Client: A tryptophan flanked by glycines sits in a loop at this site on store-operated calcium entry-associated regulatory factor. I have a 71-residue minibinder modelled against it.

Target sequence: MIPGSLAWLLALPAFALAARPKDAIKLSDVRSLTLRGNGAMTNHRRVGAIPQLRCVSKKALCELYDIDVMRCTNEGSGWGDEDIQWSCTASLPEELKLVTTDVICEGYNSPDDPYVLKGSCGVEYRVALTRKGERRYPNIANGGWFMAQHSPVKVDIQPPPNA

Starting binder: MSKEELKKKLREEFEKLMEEYKEEFKKFMRKAEALTGIKDGEAYILIQKYANSFRRFLARERKEFEEFLEQ

Modelled complex:
């Protein structure tokens, strides 16, 4: 009769080996992600859903084109899970180029969890005008500079500096 | 000590430093999420964008460290 000691062993395996939830996946093991535009939202459980694709450039730039689908490929991790290198591509008109992407996923138990909720990944992206885009949309290419240069507020308050 | 043995030892110490950074950053992320209350996806986006920036910083530091070792 082995009183007590087996109860400890049974408790440890059950606690330590609790099954991984079926809807959790290690992000570094994901080979590719397909993100859909047109209002598609992420799956979520701990945090609110986000758009799967979201343009975060200037409004005028983002309104030129809505990306329908983006594919991101895991290019590997250099130093464990913290530096997963995603390479994202999408079809864009000749006037636009993809500049940056940020892959954002819901950590399953915490924001630093290397396991994520399946379907919780979204991408925030930035676009810029190509040389062709600058020619076609010159107001967008230099609109911010024009507005800043002709703002009346800061120029009229400067005193003459020198004697 | 050989040049390769020295590089190995320096890498070991660098990895200890990087693990310390990672552990402190994990604590920050958990505190930041708790402070926002996970009210909506926008707050989580901000936390995760900063986390992505931090991961890129670590990758740059590792690349620079390897370049230093090869001088």
């Amino acid at each position: 009769m082995i009183p007590g000691s087996l109860a400890w062993l049974l408790a440890l395996p059950a606690f330590a080996l609790a099954a991984r939830p079926k809807d959790a996946i290690k992000l570094s093991d994901v080979r590719s992600l397909t993100l859909r535009g047109n209002g598609a939202m992420t799956n979520h459980r701990r945090v609110g859903a986000i758009p799967q694709l979201r343009c975060v450039s200037k409004k005028a730039l983002c309104e030129l084109y809505d990306i329908d689908v983006m594919r991101c490929t895991n290019e590997g991790s250099g130093w464990g899970d913290e530096d997963i290198q995603w390479s994202c591509t999408a079809s864009l008109p000749e006037e636009l180029k993809l500049v940056t992407t940020d892959v954002i996923c819901e950590g399953y138990n915490s924001p630093d969890d290397p396991y994520v909720l399946k379907g919780s990944c979204g991408v925030e992206y930035r676009v810029a005008l190509t040389r062709k885009g600058e020619r076609r949309y010159p107001n967008i290419a230099n609109g911010g500079w024009f507005m800043a240069q002709h703002s009346p507020v800061k120029v009229d308050i400067q005193p003459p500096p020198n004697a | 000590m050989s040049k390769e043995e020295l590089k190995k030892k320096l890498r070991e110490e660098f990895e200890k430093l990087m693990e310390e950074y990672k552990e402190e950053f994990k604590k920050f992320m958990r505190k930041a999420e708790a402070l926002t209350g996970i009210k909506d996806g926008e707050a989580y986006i901000l936390i995760q964008k900063y986390a992505n920036s931090f991961r890129r910083f670590l990758a740059r530091e590792r690349k620079e460290f390897e370049e230093f070792l090869e001088q």

Consultant: That is the target's Trp79. Every structure and outcome here is computed, with no experiment behind it. Each candidate carries replacements in the binder and is compared with the parent sequence, the best design so far.

Client: What about Ile45Tyr + Leu58Arg, both in the second helix? Ile45 rests against target Ile50 and Ile104, while Leu58 has no regular partner.

Consultant: This candidate is expected to be a weaker binder, and its placement is uncertain. Tyrosine may be too bulky beside those isoleucines, though the new arginine could also matter.

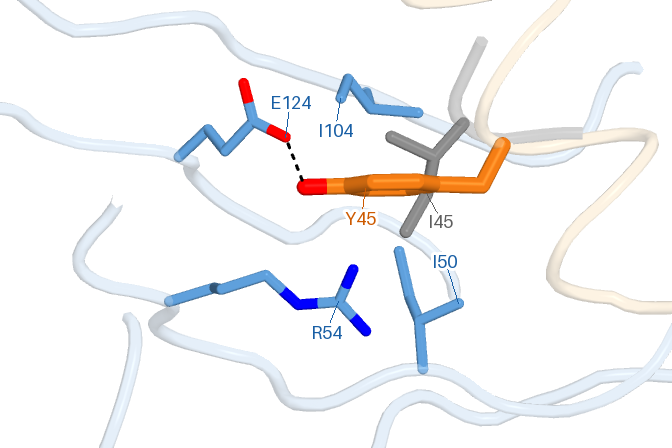
Binder Ile45Tyr near target Ile50 and Ile104, with the old side chain gray, the new one orange and target residues blue. Only one of the repeated predictions is pictured each time, with dashes for its possible hydrogen bonds; some don't hold up in repeat predictions, and the text doesn't count them.

Client: And Ile38Trp + Asp40Asn, in the binder's loop? Ile38 contacts target Arg46 and Val47, and Asp40 grazes Gly48.

Consultant: The pair is predicted to be harmful. Trp38 meets target Val47 and Pro111 and forms a backbone hydrogen bond with Gly48, but leaves Arg46; Asn40 finds no lasting partner. Binder Glu15 also loses Trp79, so the large ring may shift the fit.

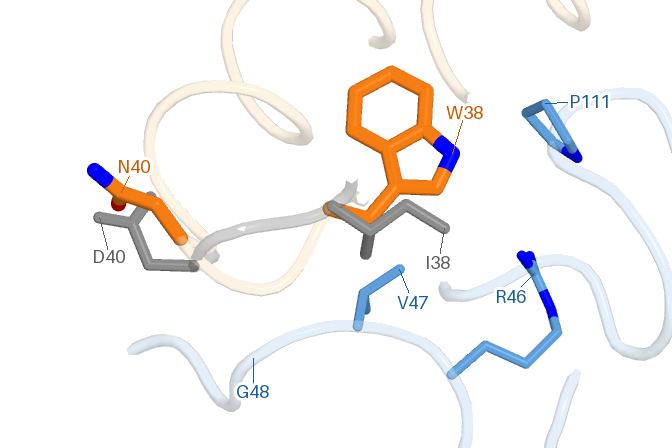
Ile38Trp + Asp40Asn with target Arg46, Val47, Gly48 and Pro111.

Client: Met18Leu + Glu19Leu changes two first-helix residues that have no consistent contact with the target.

Consultant: That is expected to be a stronger binder, and it becomes the parent sequence. Both leucines lie against target Trp79, and binder Lys22 and Leu58 now join them. Enclosing the broad indole ring in nonpolar carbon probably explains the gain.

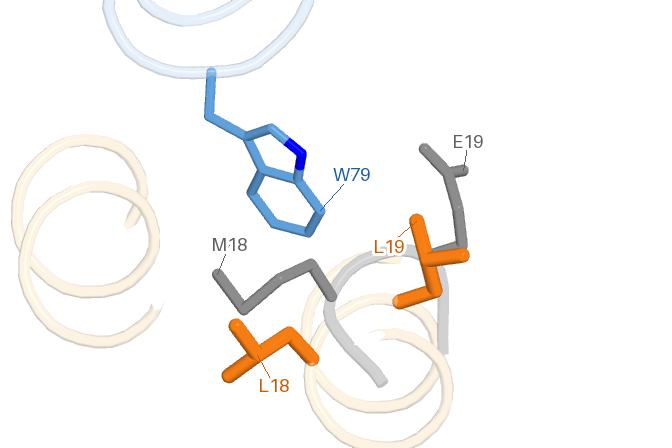
Met18Leu + Glu19Leu beside target Trp79.

Client: How does Arg30Asp + Glu33Lys + Glu42Val fare? The original residues form salt bridges with target Asp112, Arg46 and Arg54, respectively.

Consultant: It is predicted to be very harmful, with no reliable binding arrangement. The reversals would put like charges together, and valine cannot pair with arginine. Any of these could contribute.

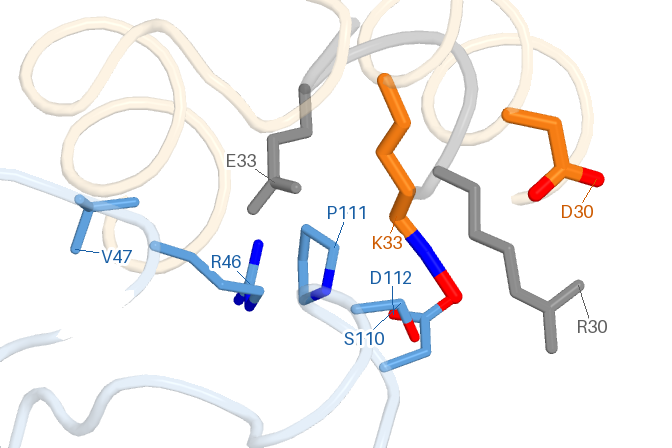
Arg30Asp and Glu33Lys near target Arg46, Pro111 and Asp112.

Client: Consider Glu15Asp + Ala59Val. Glu15 touches target Trp79, and Ala59 sits against Gly78.

Consultant: Expect a much weaker binder. Asp15 falls out of contact, and Val59 meets Trp79 while binder Leu19 and Lys22 lose it. Binder Lys26 also loses its salt bridge to target Glu82. The branched valine may crowd the tryptophan's loop.

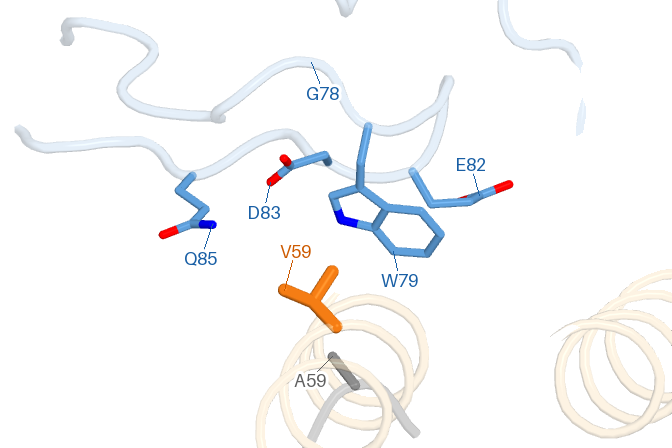
Ala59Val near target Gly78 and Trp79.

Client: What of Tyr44Gln + Gln48Met + Arg55Phe? Tyr44 touches target Val47, Ile104, Glu106 and Pro111 and hydrogen-bonds to the Cys105 and Gly107 backbone. Gln48 contacts Ile104 and bonds to the Pro111 backbone, while Arg55 lies along Glu82 and Asp83.

Consultant: Together they are predicted to be helpful, giving a new parent sequence. Gln44 keeps only target Val47, Met48 nestles against Ile104 and Pro111, and Phe55 touches Glu82. Methionine may suit that nonpolar patch well enough to offset the lost hydrogen bonds, but no replacement can be credited alone.

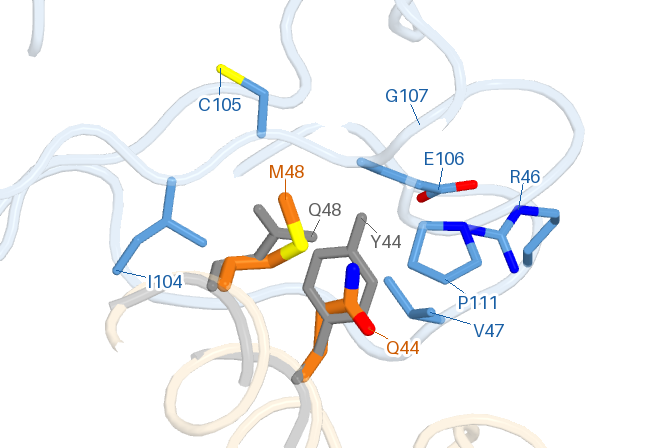
Tyr44Gln and Gln48Met with target Val47, Ile104, Cys105, Gly107 and Pro111.

Client: In Met29Tyr + Arg30Val, both original residues touch target Pro111 and Asp112. Arg30 also reaches Ser110 and pairs with Asp112's charge.

Consultant: The candidate is expected to be a far weaker binder and cannot be positioned with confidence. Valine gives up the salt bridge, and tyrosine may fit this loop less readily than flexible methionine.

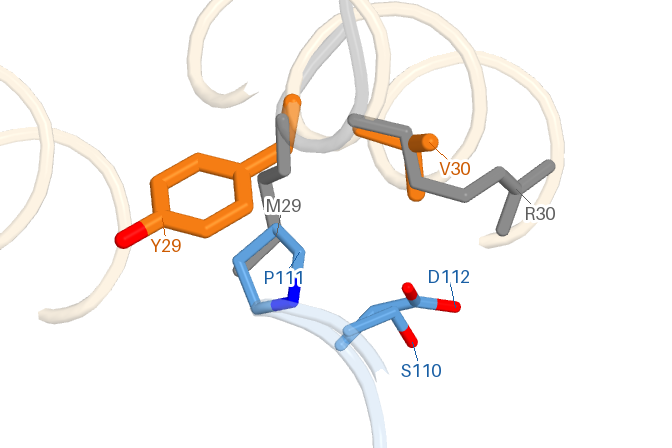
Met29Tyr + Arg30Val overlaid on the earlier design's pose, beside target Ser110, Pro111 and Asp112.

Client: What happens with Glu15Asp + Gly41Asn? Glu15 now hydrogen-bonds to target Trp79, and Gly41 only brushes Gly48 and Ile50.

Consultant: This one is expected to be a stronger binder and takes over as the parent sequence. Asn41 hydrogen-bonds to the backbone of target Gly48 and Ala49, while Asp15 hardly reaches Trp79. A side chain engaging that loop probably supplies the gain. Tolerance of Asp15 here also casts suspicion on Val59 earlier, although the background differs.

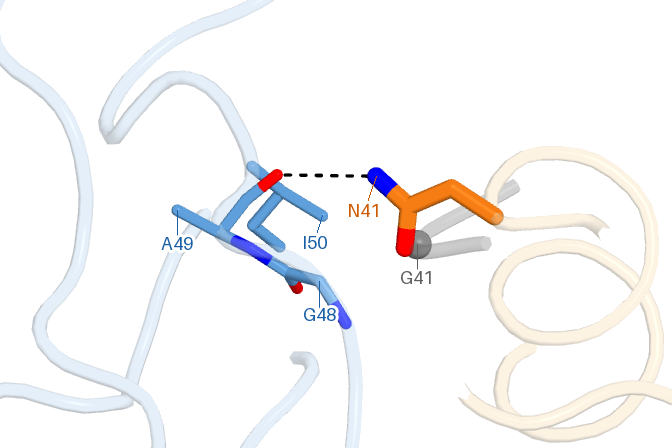
Gly41Asn beside target Gly48, Ala49 and Ile50.

Client: And Glu33His + Glu42Pro + Arg62Asp? The glutamates pair with target Arg46 and Arg54, and Arg62 leans on Trp79.

Consultant: The prediction is that these are very harmful, leaving the complex ill-defined. Both salt bridges would go, proline may distort the second helix, and short aspartate offers the indole little cover.

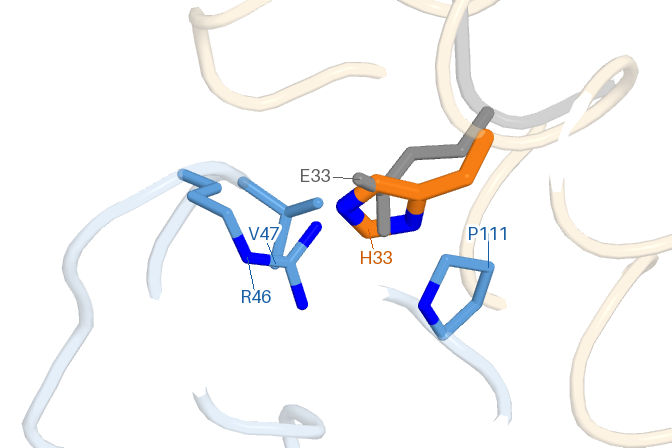
Glu33His superimposed on the earlier design's pose, near target Arg46, Val47 and Pro111.

Client: Arg30Trp + Arg62Tyr puts aromatics where arginines meet the target's Ser110–Asp112 stretch and Trp79.

Consultant: A much weaker binder is expected, with no dependable placement. Rings cannot reproduce the salt bridge to Asp112, and tyrosine may be a poor substitute for a flexible cation beside the indole.

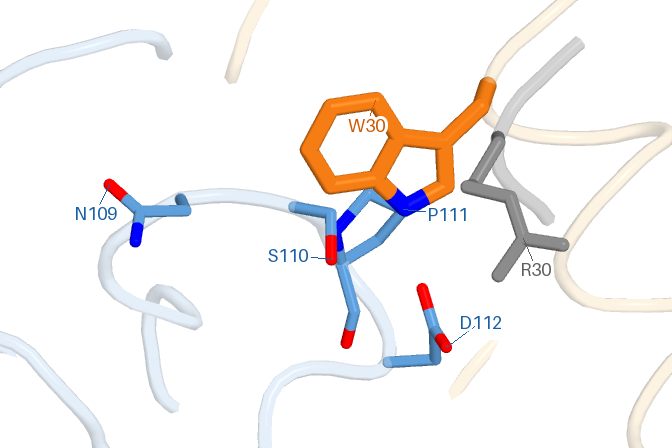
Arg30Trp placed on the earlier design's pose, near target Ser110, Pro111 and Asp112.

Client: How about Ile45Tyr + Arg62Glu? Ile45 currently touches target Ile50, and Arg62 touches Trp79.

Consultant: They are predicted to be strongly harmful, and the binder's position is unresolved. Tyr45 has now accompanied a loss with different partners, suggesting a poor fit, though a negative charge beside Trp79 may add to it.

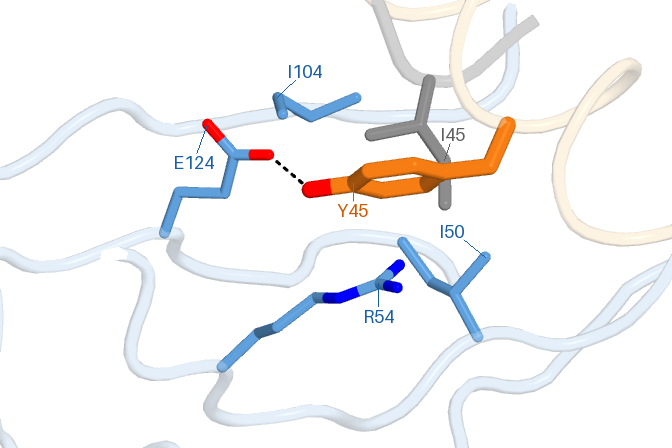
Ile45Tyr near target Ile50, Arg54, Ile104 and Glu124.

Client: Take Asn41Tyr + Phe55Trp. Asn41 bonds to the backbone of target Gly48 and Ala49, and Phe55 rests on Glu82.

Consultant: These are predicted to be harmless, but bring no clear gain, so the parent sequence stays. Tyr41 trades the hydrogen bonds for contact with target Ile50, and Trp55 spans Glu82 and Asp83. Added surface contact may compensate for the missing bonds.

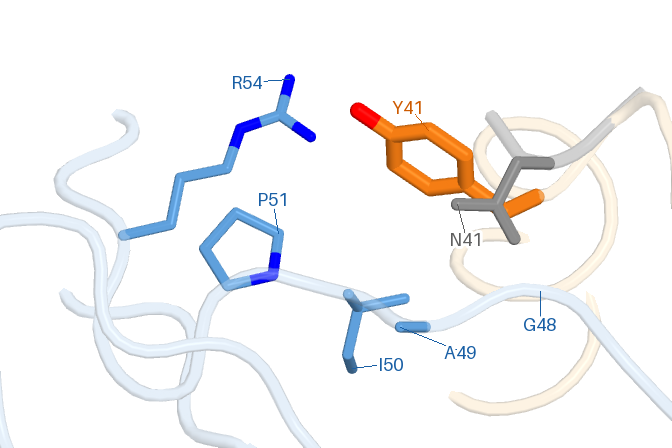
Asn41Tyr beside target Gly48, Ala49 and Ile50.

Client: What about Glu33Leu + Arg62Phe? Glu33 pairs with target Arg46 and touches Pro111, while Arg62 flanks Trp79.

Consultant: This is expected to be a far weaker binder, without a trustworthy pose. Leucine cannot form the salt bridge, and phenylalanine loses any cation–aromatic attraction. Nonpolar bulk seems insufficient at one or both positions.

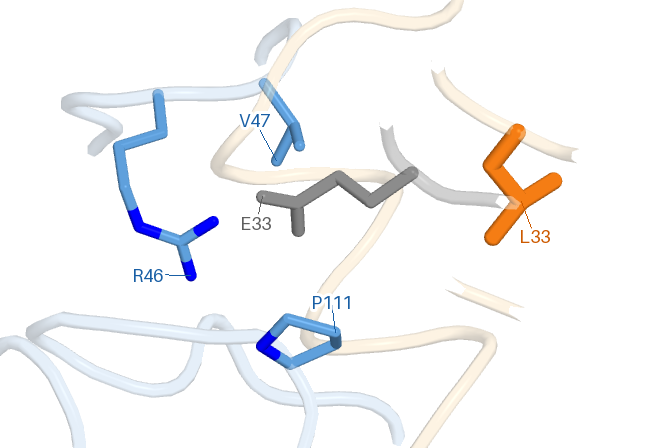
Glu33Leu overlaid on the earlier design's pose, with target Arg46, Val47 and Pro111.

Client: Now Lys22Ile + Asn41Lys. Lys22 touches target Trp79, bonds to its backbone and forms a salt bridge with Glu82. Asn41 bonds to Gly48 and Ala49.

Consultant: The combination is predicted to be harmful. Ile22 still touches both target residues but makes neither polar interaction, and binder Leu58 loses Trp79. Lys41 retains the Ala49 bond. Since position 41 tolerated tyrosine, losing Lys22 seems the likelier cause.

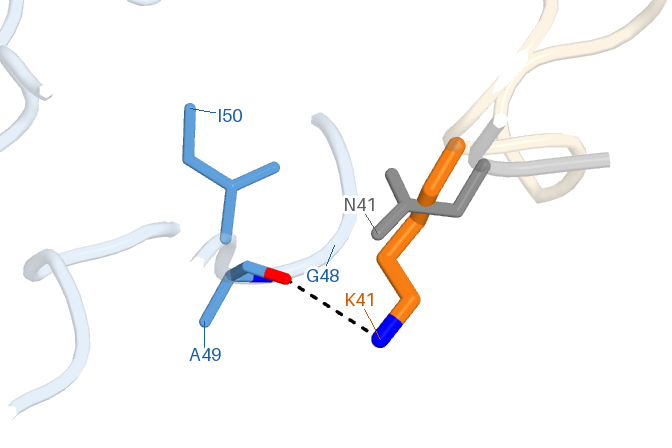
Asn41Lys near target Gly48, Ala49 and Ile50.

Client: And Met29Gly + Glu33Lys? Both original residues touch target Pro111; Met29 also meets Asp112, and Glu33 pairs with Arg46.

Consultant: Expect a much weaker binder, whose docking is uncertain. Glycine removes the side chain and may loosen the helix, while lysine would face a like charge in Arg46.

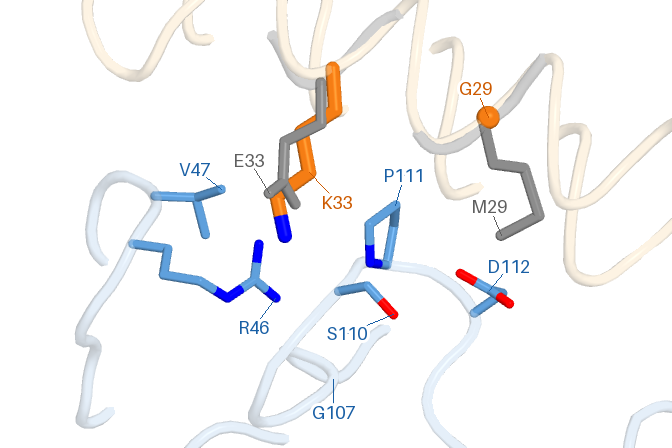
Met29Gly + Glu33Lys superimposed on the earlier design's pose, near target Arg46, Pro111 and Asp112.

Client: How does Asn41Arg + Ala59Gly compare? Asn41 holds the backbone of target Gly48 and Ala49, and Ala59 touches Gly78 and Asp83.

Consultant: The pair is predicted to be essentially neutral and is not carried forward. Arg41 stretches across target Val47, Gly48 and Ile50, keeping the Gly48 bond, while Gly59 just skims Trp79. Binder Ile45 gains Ile104 and Met48 loses Pro111, so gains and losses may cancel.

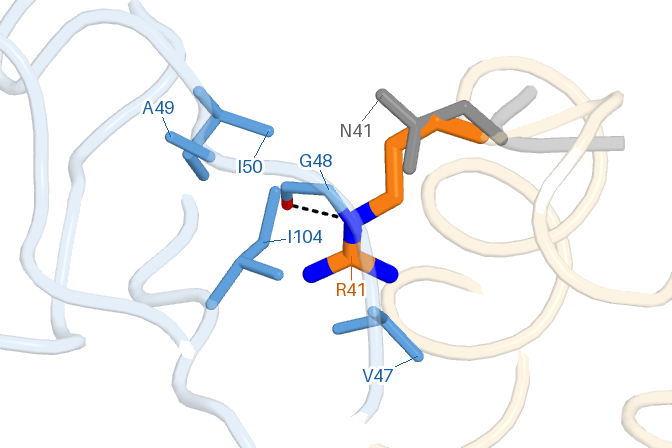
Asn41Arg with target Val47, Gly48, Ala49 and Ile50.

Client: Consider Leu18Trp + Met48Phe + Arg62Trp. Leu18 and Arg62 border target Trp79, and Met48 contacts Ile104 and Pro111.

Consultant: That is predicted to be very harmful, and no convincing complex emerges. Large, rigid rings may overcrowd surfaces that flexible side chains already cover, though their effects cannot be separated.

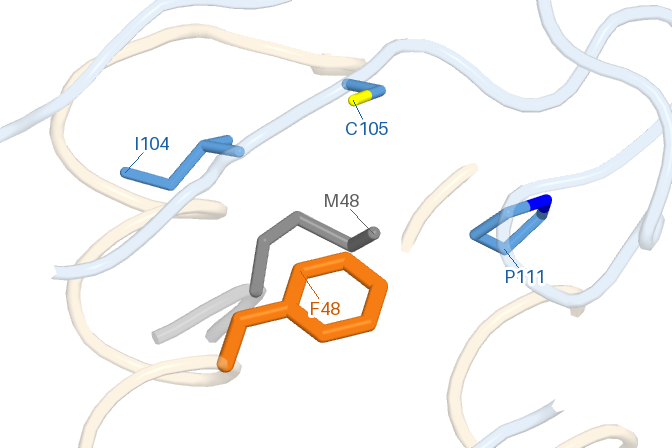
Met48Phe placed on the earlier design's pose, near target Ile104, Cys105 and Pro111.

Client: What of Leu18Met + Glu33Gln? Leu18 lies against target Trp79, and Glu33 touches Pro111 and forms the Arg46 salt bridge.

Consultant: The candidate is expected to be a much weaker binder. Met18 still touches Trp79, and Gln33 keeps Pro111 but offers Arg46 only a neutral hydrogen bond. Binder Leu19 and Leu58 lose Trp79, and Ile38 loses Val47. The missing charge fits the other position 33 results, although methionine may also unsettle the cluster around the tryptophan.

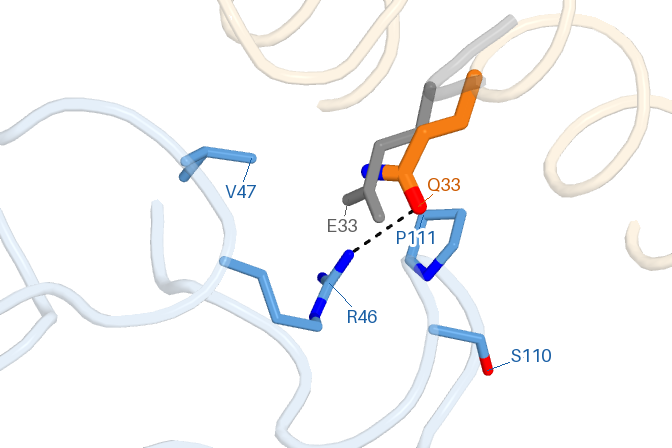
Glu33Gln beside target Arg46, Val47 and Pro111.

Client: Which design comes out best overall?

Consultant: The one carrying Glu15Asp + Met18Leu + Glu19Leu + Gly41Asn + Tyr44Gln + Gln48Met + Arg55Phe. It is expected to be a much stronger binder than the start, with a confidently modelled interface.

Final binder: MSKEELKKKLREEFDKLLLEYKEEFKKFMRKAEALTGIKDNEAQILIMKYANSFFRFLARERKEFEEFLEQ

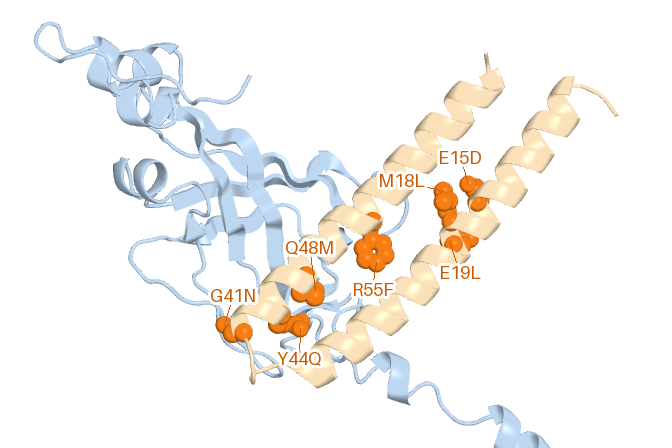
The final complex, with the target pale blue, the binder pale orange and side chains differing from the start as orange spheres.

Client: So what does this target want from a binder?

Consultant: The predictions favor enclosing target Trp79 with binder Leu18, Leu19, Leu58 and Arg62, with Lys22 bonding to its backbone and pairing with Glu82. They favor moderate nonpolar side chains elsewhere: Ile45 against target Ile50, Met48 against Ile104 and Pro111, and Met29 against Pro111. Complementary charges also appear important, with binder Glu33 facing Arg46, Arg30 facing Asp112 and Glu42 facing Arg54. Position 41 seems to benefit from reaching the target's Gly48 loop but accepts varied chemistry, and position 55 accepts either phenylalanine or tryptophan.

The predictions argue against removing or reversing those charges, replacing Arg62, enlarging Ala59, or putting large rings at binder positions 38 and 45. Because replacements always came in groups, each single-position preference remains an inference.